# A two-helix minibinder on a DUF177 protein

The surface this binder covers runs from the side of a β-sheet, across a helix bearing exposed hydrophobic side chains, to a loop where a leucine sits beside a lysine. Acidic loops line its edges. It belongs to a DUF177 domain-containing protein from Bacillota, and the binder is a 66-residue design that lays two helices over it.

Target sequence: MIIIISFKQEVRKLKIYLADLKDEQGNYINYHFLIKPGSIKIENENFSFKDSITLYVSASYTGRALNLKGYFKTKIELSCSRCLNSFIYLLESDFQEKFQHISSESEKEPFHEDFFRGEAFNLAGILRENIILALPLKPVCSSNCKGLCPVCGQNLNTAKCNCEVLNVDPRLEGLKKLLEK

Starting binder: DLDELNRIIRILKRILRTLREMIKELKKQGGEAKEIREILEEIYEIIKKIFDELKKIREELEAAQQ

The predicted pose of the binder on its target:
């Protein structure tokens, strides 16, 4: 069992070298990266990193395929979709990926398989993708968040208001129940 | 079959990424697209739950096979 530890890496330097994996004859190598959050760019997502990104990767190379098992964790700041308050969220996920190694200049790209070329595999792309997949689509600060009053905007978690809620059309109420199932 | 499970997980991952991009594009369009966007958000959440459960099943199968 070989463990490679790399600290405070720029995301562009997150590389696994096939020579190291080939020397292990199909055995897994464990990698441990600590990544500077400012070095990873994730566009069109509303959050900010509040901690370094810890990335563990176990990788093997056999049968012209790279097998990856990974886990990352970090802390991010999100805005609650119900009350709009900022909160700290522990963002973590595991992932498993397999990439076919295309080694010849004339080899056709596989249509239904993930692939890579060259003698090193850059982890930045799959890290970015798995961070995006781990992001909640509608973040909430608490499962019990009461949100904002639709009339006055009062944060109902901190106070109550005296606003009267208009009657809901019965047909709309039935639709709402179907969506909650 | 572990190979088939891995293929299904890969497909769901691609679907989730496509849905997320579609939802972002609809947010840029605003009001008229809101109803469609909310439907896609519900579909995303359902598929995400399935994806997460299949990953757990994969881990259990791999552990059983050593």
């Amino acid at each position: 069992m070989i463990i490679i530890i790399s600290f405070k890496q720029e995301v562009r330097k997150l590389k696994i070298y096939l020579a190291d994996l080939k020397d292990e004859q199909g055995n897994y190598i464990n990698y441990h990266f600590l990544i500077k959050p400012g070095s990873i760019k994730i566009e069109n997502e509303n959050f900010s990193f509040k901690d370094s990104i810890t990335l563990y990767v176990s990788a093997s190379y056999t049968g012209r395929a790279l097998n990856l098992k990974g886990y990352f964790k970090t802390k991010i700041e999100l805005s609650c979709s119900r009350c709009l308050n900022s909160f700290i969220y522990l963002l973590e996920s595991d992932f498993q990926e397999k990439f076919q190694h295309i080694s010849s200049e004339s080899e056709k790209e596989p249509f239904h398989e993930d692939f890579f070329r060259g003698e090193a595999f850059n982890l930045a792309g799959i890290l970015r993708e798995n961070i995006i997949l781990a992001l909640p689509l509608k973040p909430v600060c608490s499962s019990n968040c009461k949100g904002l009053c639709p009339v006055c905007g009062q944060n109902l978690n901190t106070a109550k208001c005296n606003c009267e809620v208009l009657n809901v059309d019965p047909r709309l109420e039935g639709l709402k129940k179907l969506l909650e199932k | 079959d572990l190979d088939e499970l891995n293929r299904i997980i890969r497909i769901l991952k691609r679907i989730l990424r496509t849905l997320r991009e579609m939802i972002k594009e609809l947010k840029k369009q605003g009001g008229e697209a809101k109803e469609i966007r909310e439907i896609l958000e519900e579909i995303y959440e359902i598929i995400k739950k399935i994806f997460d459960e299949l990953k757990k099943i994969r881990e259990e199968l791999e552990a059983a096979q050593q």

Every structure and outcome here is computed, with no measured affinity behind it. Each step makes replacements in the binder and is compared with the running best, initially the starting design.

## The Leu137–Lys138 loop and the Glu45 edge

Step 1: what does Glu41→Val/Glu45→Ile do? In the binder's second helix, Glu41 packs against target Leu137 and Lys138 and forms a salt bridge with the lysine. The binder's Glu45 only grazes that pair.

Prediction: The modelled interface deteriorates sharply, and no reliable pose emerges. Losing acidic groups near a lysine is a plausible cause, though the two replacements cannot be separated.

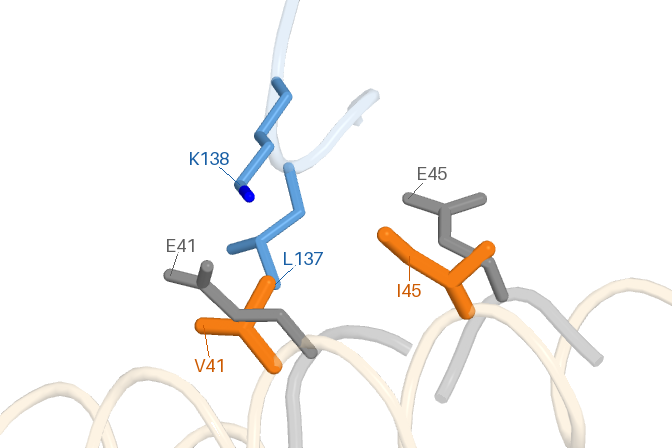
Glu41→Val/Glu45→Ile beside target Leu137 and Lys138, with old side chains in gray, new ones in orange and target residues in blue. Only one of the repeated predictions is pictured each time, with dashes for its possible hydrogen bonds; the text goes by what most predictions agree on, which may be fewer bonds.

Step 2: how does Leu16→Tyr/Glu41→Tyr fare? Leu16, in the first helix, brushes target Leu133, while Glu41 holds its salt bridge to target Lys138.

Prediction: Binding is predicted to be much weaker. The binder finds no dependable placement, so there are no new contacts to interpret, and either tyrosine could be responsible.

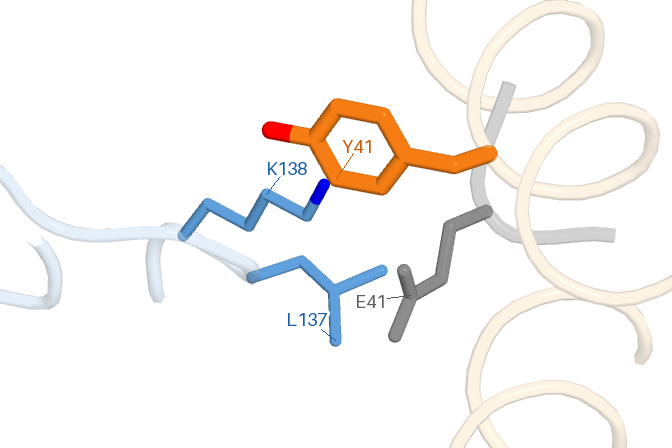
Glu41→Tyr with target Leu137 and Lys138.

Step 3: what follows from Lys24→Arg/Leu61→Met? Lys24, in the first helix, rests on target Asn44 and pairs with target Glu45. Leu61, in the second, has no lasting target contact.

Prediction: The modelled interface is about as good as before, and the starting design stays. Arg24 keeps the Asn44 contact without the salt bridge, and Met61 engages nothing steadily. That bridge may therefore contribute little.

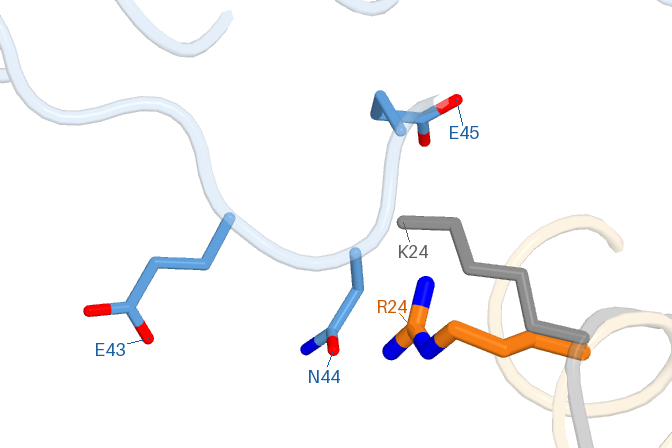
Lys24→Arg near target Glu43, Asn44 and Glu45.

Step 4: what about Glu41→Met/Tyr44→Phe? Both binder residues lean on target Leu137, and Glu41 also meets Lys138.

Prediction: Predicted binding is far weaker. Both new side chains keep the packing, and binder Arg20 gains a hydrogen bond to the backbone of target Ile132, but the salt bridge is gone. Packing alone seems insufficient, although the missing tyrosine hydroxyl could also matter.

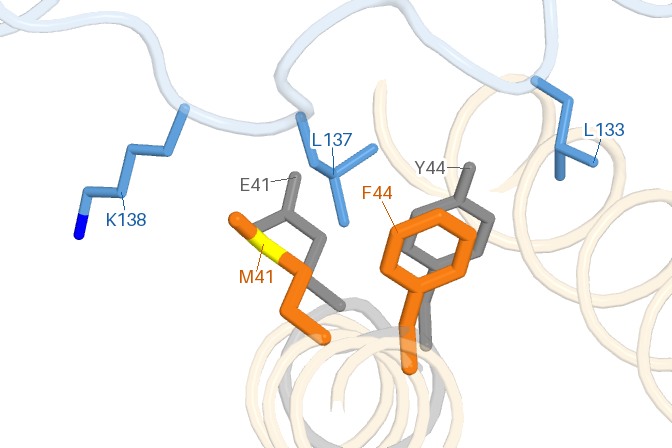
Glu41→Met/Tyr44→Phe with target Leu133, Leu137 and Lys138.

Step 5: how does the complex respond to Glu41→Lys/Arg58→Leu? The first replacement reverses the charge facing target Lys138. Arg58, farther along the same helix, lies against target Gln96.

Prediction: The modelled interface deteriorates badly. Lys41 still packs on the loop, Leu58 hardly reaches Gln96, and binder Glu38 now pairs with Lys138. Repulsion between the lysines and looser packing at position 58 may both contribute.

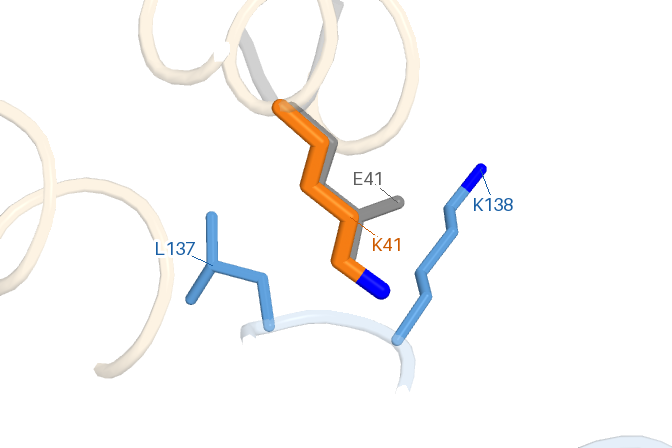
Glu41→Lys next to target Leu137 and Lys138.

Step 6: what does Glu41→Tyr do alone? It puts a neutral aromatic ring in place of the carboxylate paired with target Lys138.

Prediction: Predicted binding is weaker. Tyr41 packs against target Leu137 and Lys138, and binder Glu38 again picks up the lysine. This isolated replacement suggests that a neighbouring acid cannot fully stand in for one at position 41.

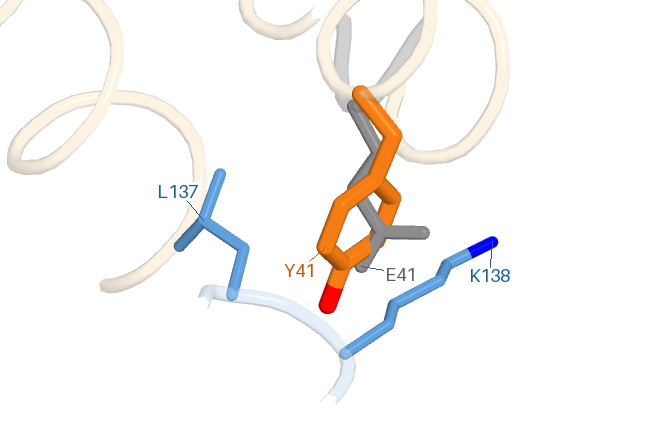
The single Glu41→Tyr replacement beside target Leu137 and Lys138.

Step 7: what is the effect of Lys24→Gln? This removes the charge from the residue touching target Asn44 and bridging to target Glu45.

Prediction: The modelled interface improves, making this the running best. Gln24 hydrogen-bonds to Glu45, and binder Arg20, already paired with that glutamate, now packs against it too. A shorter, neutral amide may let the two side chains share the acid more comfortably.

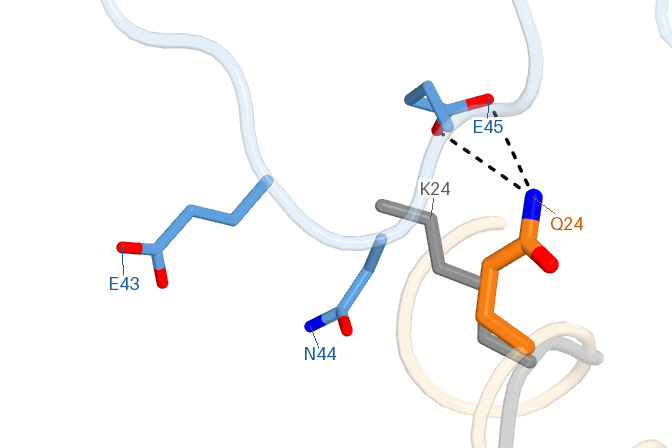
Lys24→Gln with target Glu43, Asn44 and Glu45.

Step 8: where does Lys13→Glu/Glu41→Leu lead? Lys13, in the first helix, forms a salt bridge with target Glu97, hydrogen-bonds to Asn130 and rests on Leu133. Glu41 pairs with target Lys138.

Prediction: Much weaker binding is predicted, in a different pose. Glu13 ends up skimming target Leu137 and Lys138, while Leu41 lands on Glu129 and Leu133. The two original charge pairs may help orient the binder.

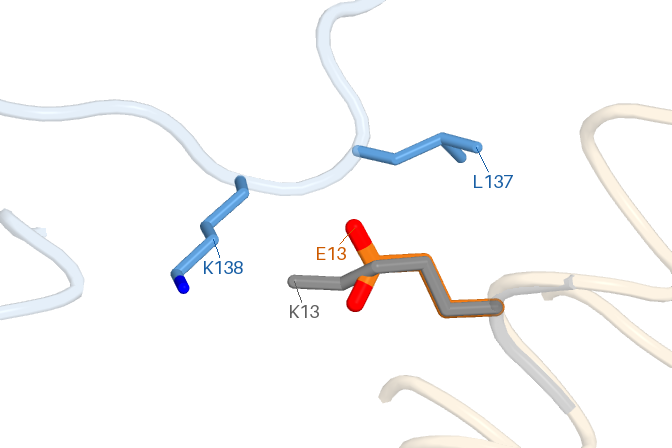
Lys13→Glu near target Leu137 and Lys138, with the old binder superimposed on the new pose.

Step 9: how does Glu41→His compare? The glutamate against target Leu137 and Lys138 gives way to a polar, usually uncharged ring.

Prediction: The modelled interface deteriorates greatly. His41 retains the packing, and binder Arg20 adds contacts with target Leu135 and Leu137, but the salt bridge disappears. As with tyrosine, the missing negative charge is the likeliest explanation.

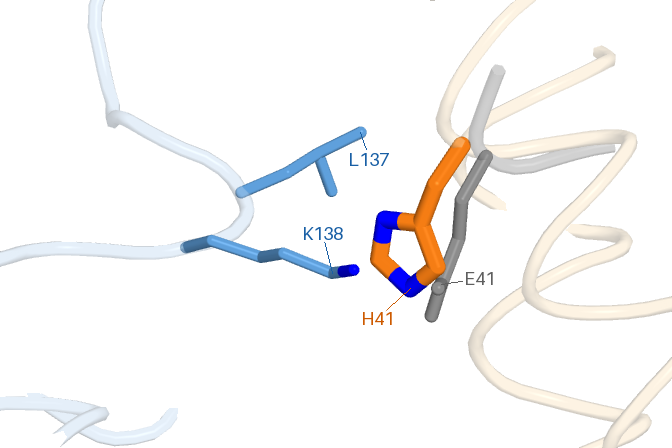
Glu41→His beside target Leu137 and Lys138.

## Between Glu45 and the Leu135 backbone

Step 10: what comes of Arg7→Tyr/Arg20→Ser? In the first helix, Arg7 lightly touches target His112. Arg20 packs and pairs with target Glu45 and hydrogen-bonds to the backbone of Leu135.

Prediction: Predicted binding is much weaker, and the pose shifts. Tyr7 settles on His112, but Ser20 merely grazes target Ile132, and binder Gln24 loses its hydrogen bond. Serine is probably too short to reach arginine's partners, though Tyr7 may share the blame.

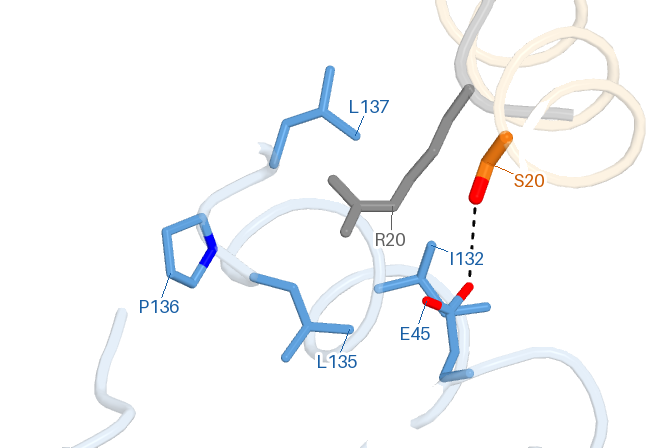
Arg20→Ser among target Glu45, Ile132, Leu135, Pro136 and Leu137.

Step 11: and Arg20→Met by itself? A long, nonpolar side chain replaces the one linking target Glu45 to the Leu135 backbone.

Prediction: The modelled interface deteriorates severely. Met20 packs against target Ile132 and Leu137, but both polar links vanish, along with the hydrogen bond from binder Gln24. Length is apparently not enough without arginine's charge and hydrogen-bond donors.

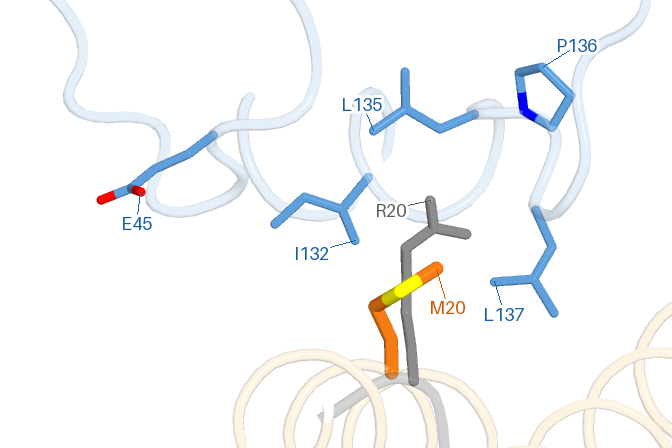
Arg20→Met among target Glu45, Ile132, Leu135, Pro136 and Leu137.

## The strand at Gln96 and the helix at Leu133

Step 12: what does Ile8→Thr/Glu62→Gln bring? Ile8, in the first helix, makes no consistent target contact. Glu62, near the end of the second, pairs with target Lys69 and hydrogen-bonds to Gln96.

Prediction: Predicted binding is stronger, and both replacements join the running best. Gln62 keeps the hydrogen bond without the salt bridge, Thr8 has no steady partner, and binder Lys55 loses a hydrogen bond to target Ser93. These contacts do not explain the gain.

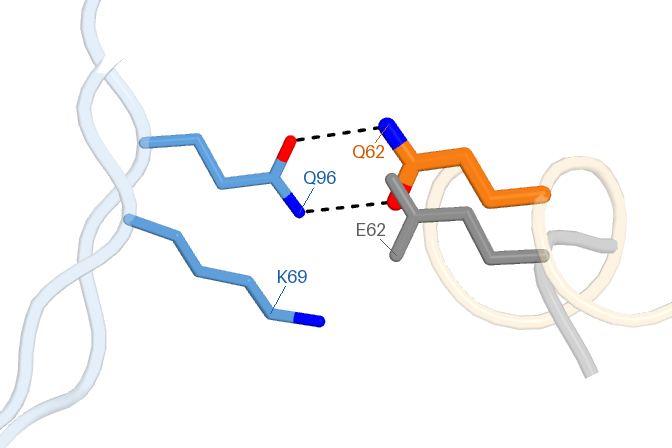
Glu62→Gln with target Lys69 and Gln96.

Step 13: how does Lys48→Arg/Glu59→Gln turn out? These second-helix residues make only glancing contacts, Lys48 with target Leu133 and Glu59 with target Gln96.

Prediction: Predicted binding is essentially unchanged, so neither is kept. Arg48 hydrogen-bonds to the Leu133 backbone, binder Phe51 packs on that leucine, and Gln59 has no regular contact. Added contacts need not produce a better design.

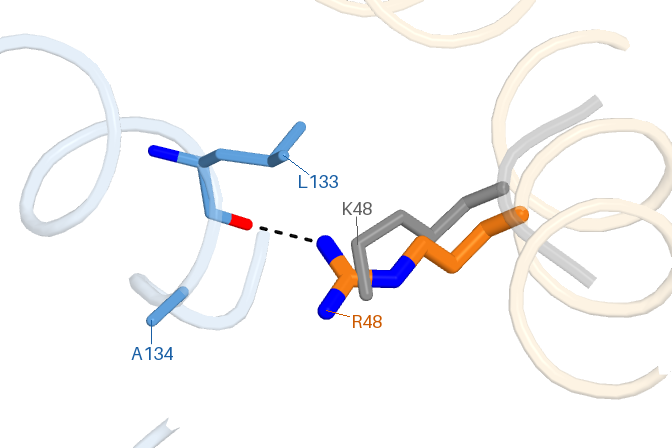
Lys48→Arg near target Leu133 and Ala134.

Step 14: what happens with Leu16→Val/Arg17→Leu? In the running best, Leu16 rests on target Leu133. Arg17 lies across target Glu129 and Ile132, forming a salt bridge with the glutamate.

Prediction: The modelled interface improves, and the pair is carried forward. Val16 keeps its contact, while Leu17 covers Glu129, Ile132 and Leu133. Binder Lys13 gains a salt bridge to target Asp114, and binder Lys28 a hydrogen bond to target Asn44. A closer hydrophobic fit may outweigh the lost charge pair, but neither replacement can be credited alone.

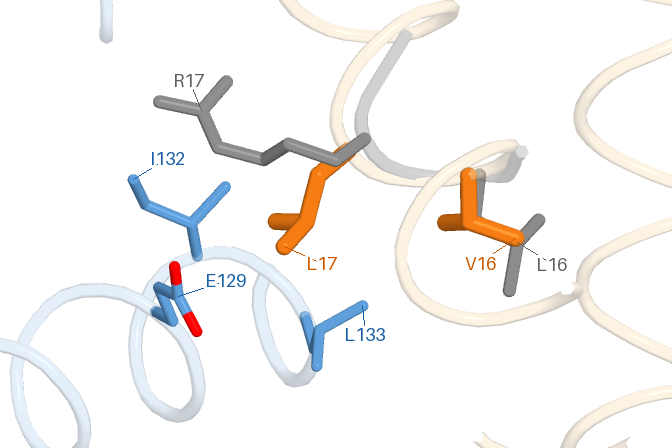
Arg17→Leu and Leu16→Val against target Glu129, Ile132 and Leu133.

## Around Leu133 and the flanking polar sites

Step 15: what does Gln24→Arg/Phe51→Val do? Gln24 packs against target Asn44 and Glu45, hydrogen-bonding to the latter. Phe51, in the second helix, sits on target Leu133.

Prediction: Weaker binding is predicted. Arg24 retains only Asn44, and Val51 no longer holds Leu133. New salt bridges from binder Arg7 and Arg10 to target Glu113 and Asp114 apparently do not compensate. Either replacement could account for the decline.

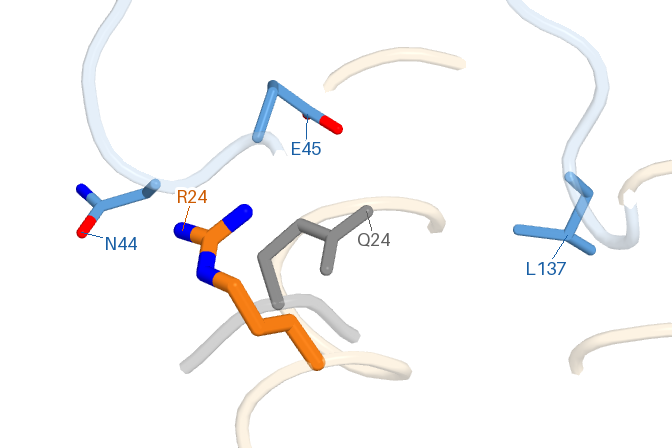
Gln24→Arg with target Asn44, Glu45 and Leu137.

Step 16: what is the result of Glu59→Gln alone? The glutamate just brushes target Gln96.

Prediction: The modelled interface holds level, and the running best stands. Gln59 finds no steady partner, while binder Lys55 hydrogen-bonds to the backbone of target Asp94. Charge at this peripheral position seems to matter little.

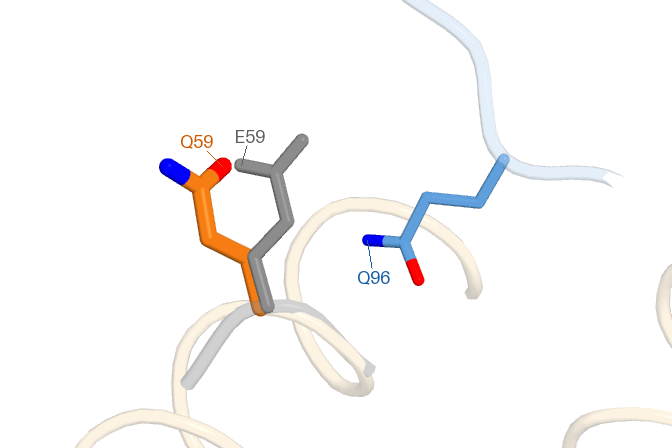
Glu59→Gln near target Gln96.

Step 17: how does Val16→Tyr/Glu59→Thr fare? Val16 packs against target Leu133, and Glu59 is in marginal contact with target Gln96.

Prediction: Predicted binding is weaker. Tyr16 packs on Leu133 and hydrogen-bonds to its backbone, while Thr59 has no lasting contact. Binder Lys48 loses its own bond to that backbone, and the Lys13 bridge to target Asp114 disappears. The large ring may crowd its neighbours, though an effect of Thr59 is not excluded.

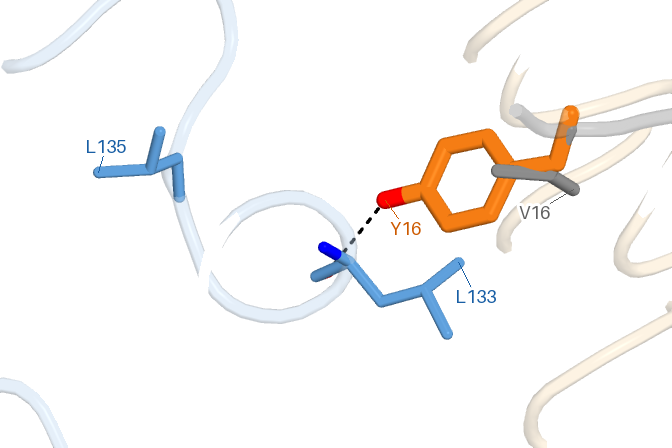
Val16→Tyr beside target Leu133 and Leu135.

## What the target asks of a binder

The overall best is the step 14 design, carrying Ile8→Thr/Leu16→Val/Arg17→Leu/Lys24→Gln/Glu62→Gln. Its interface is confidently modelled, and its predicted binding is far stronger than the starting design's.

Final binder: DLDELNRTIRILKRIVLTLREMIQELKKQGGEAKEIREILEEIYEIIKKIFDELKKIREELQAAQQ

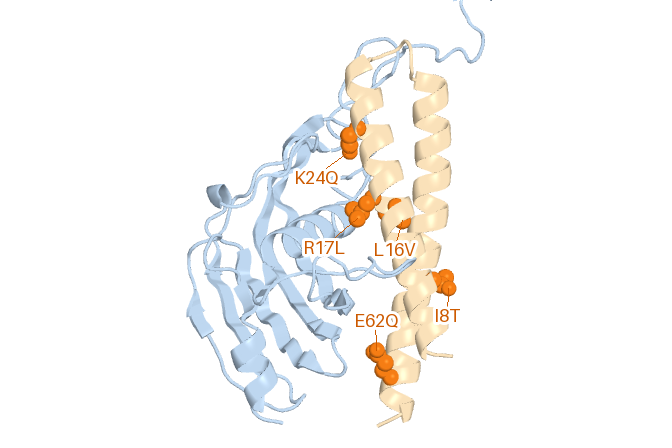
The whole final complex, with the target in pale blue, the binder in pale orange and side chains that differ from the start as orange spheres.

The predictions favor two charged anchors on the binder: Glu41 facing target Lys138, and Arg20 joining target Glu45 to the backbone of Leu135 and Pro136. Beside the arginine, they prefer neutral Gln24 to lysine.

Over target Ile132 and Leu133, they favor hydrophobic cover from binder Val16, Leu17 and Phe51, with Ile23 and Tyr44 on target Leu137. Binder Lys13 suits the acidic rim at target Glu97 and Asp114, and Arg58 and Gln62 meet target Gln96. Support for these is less direct, since none was replaced alone.

The computed results argue most clearly against removing the acid at position 41 or the arginine at position 20, even when the substitute packs well. More tentatively, they discourage a bulky ring at 16, a small side chain at 51 and an acid at 13.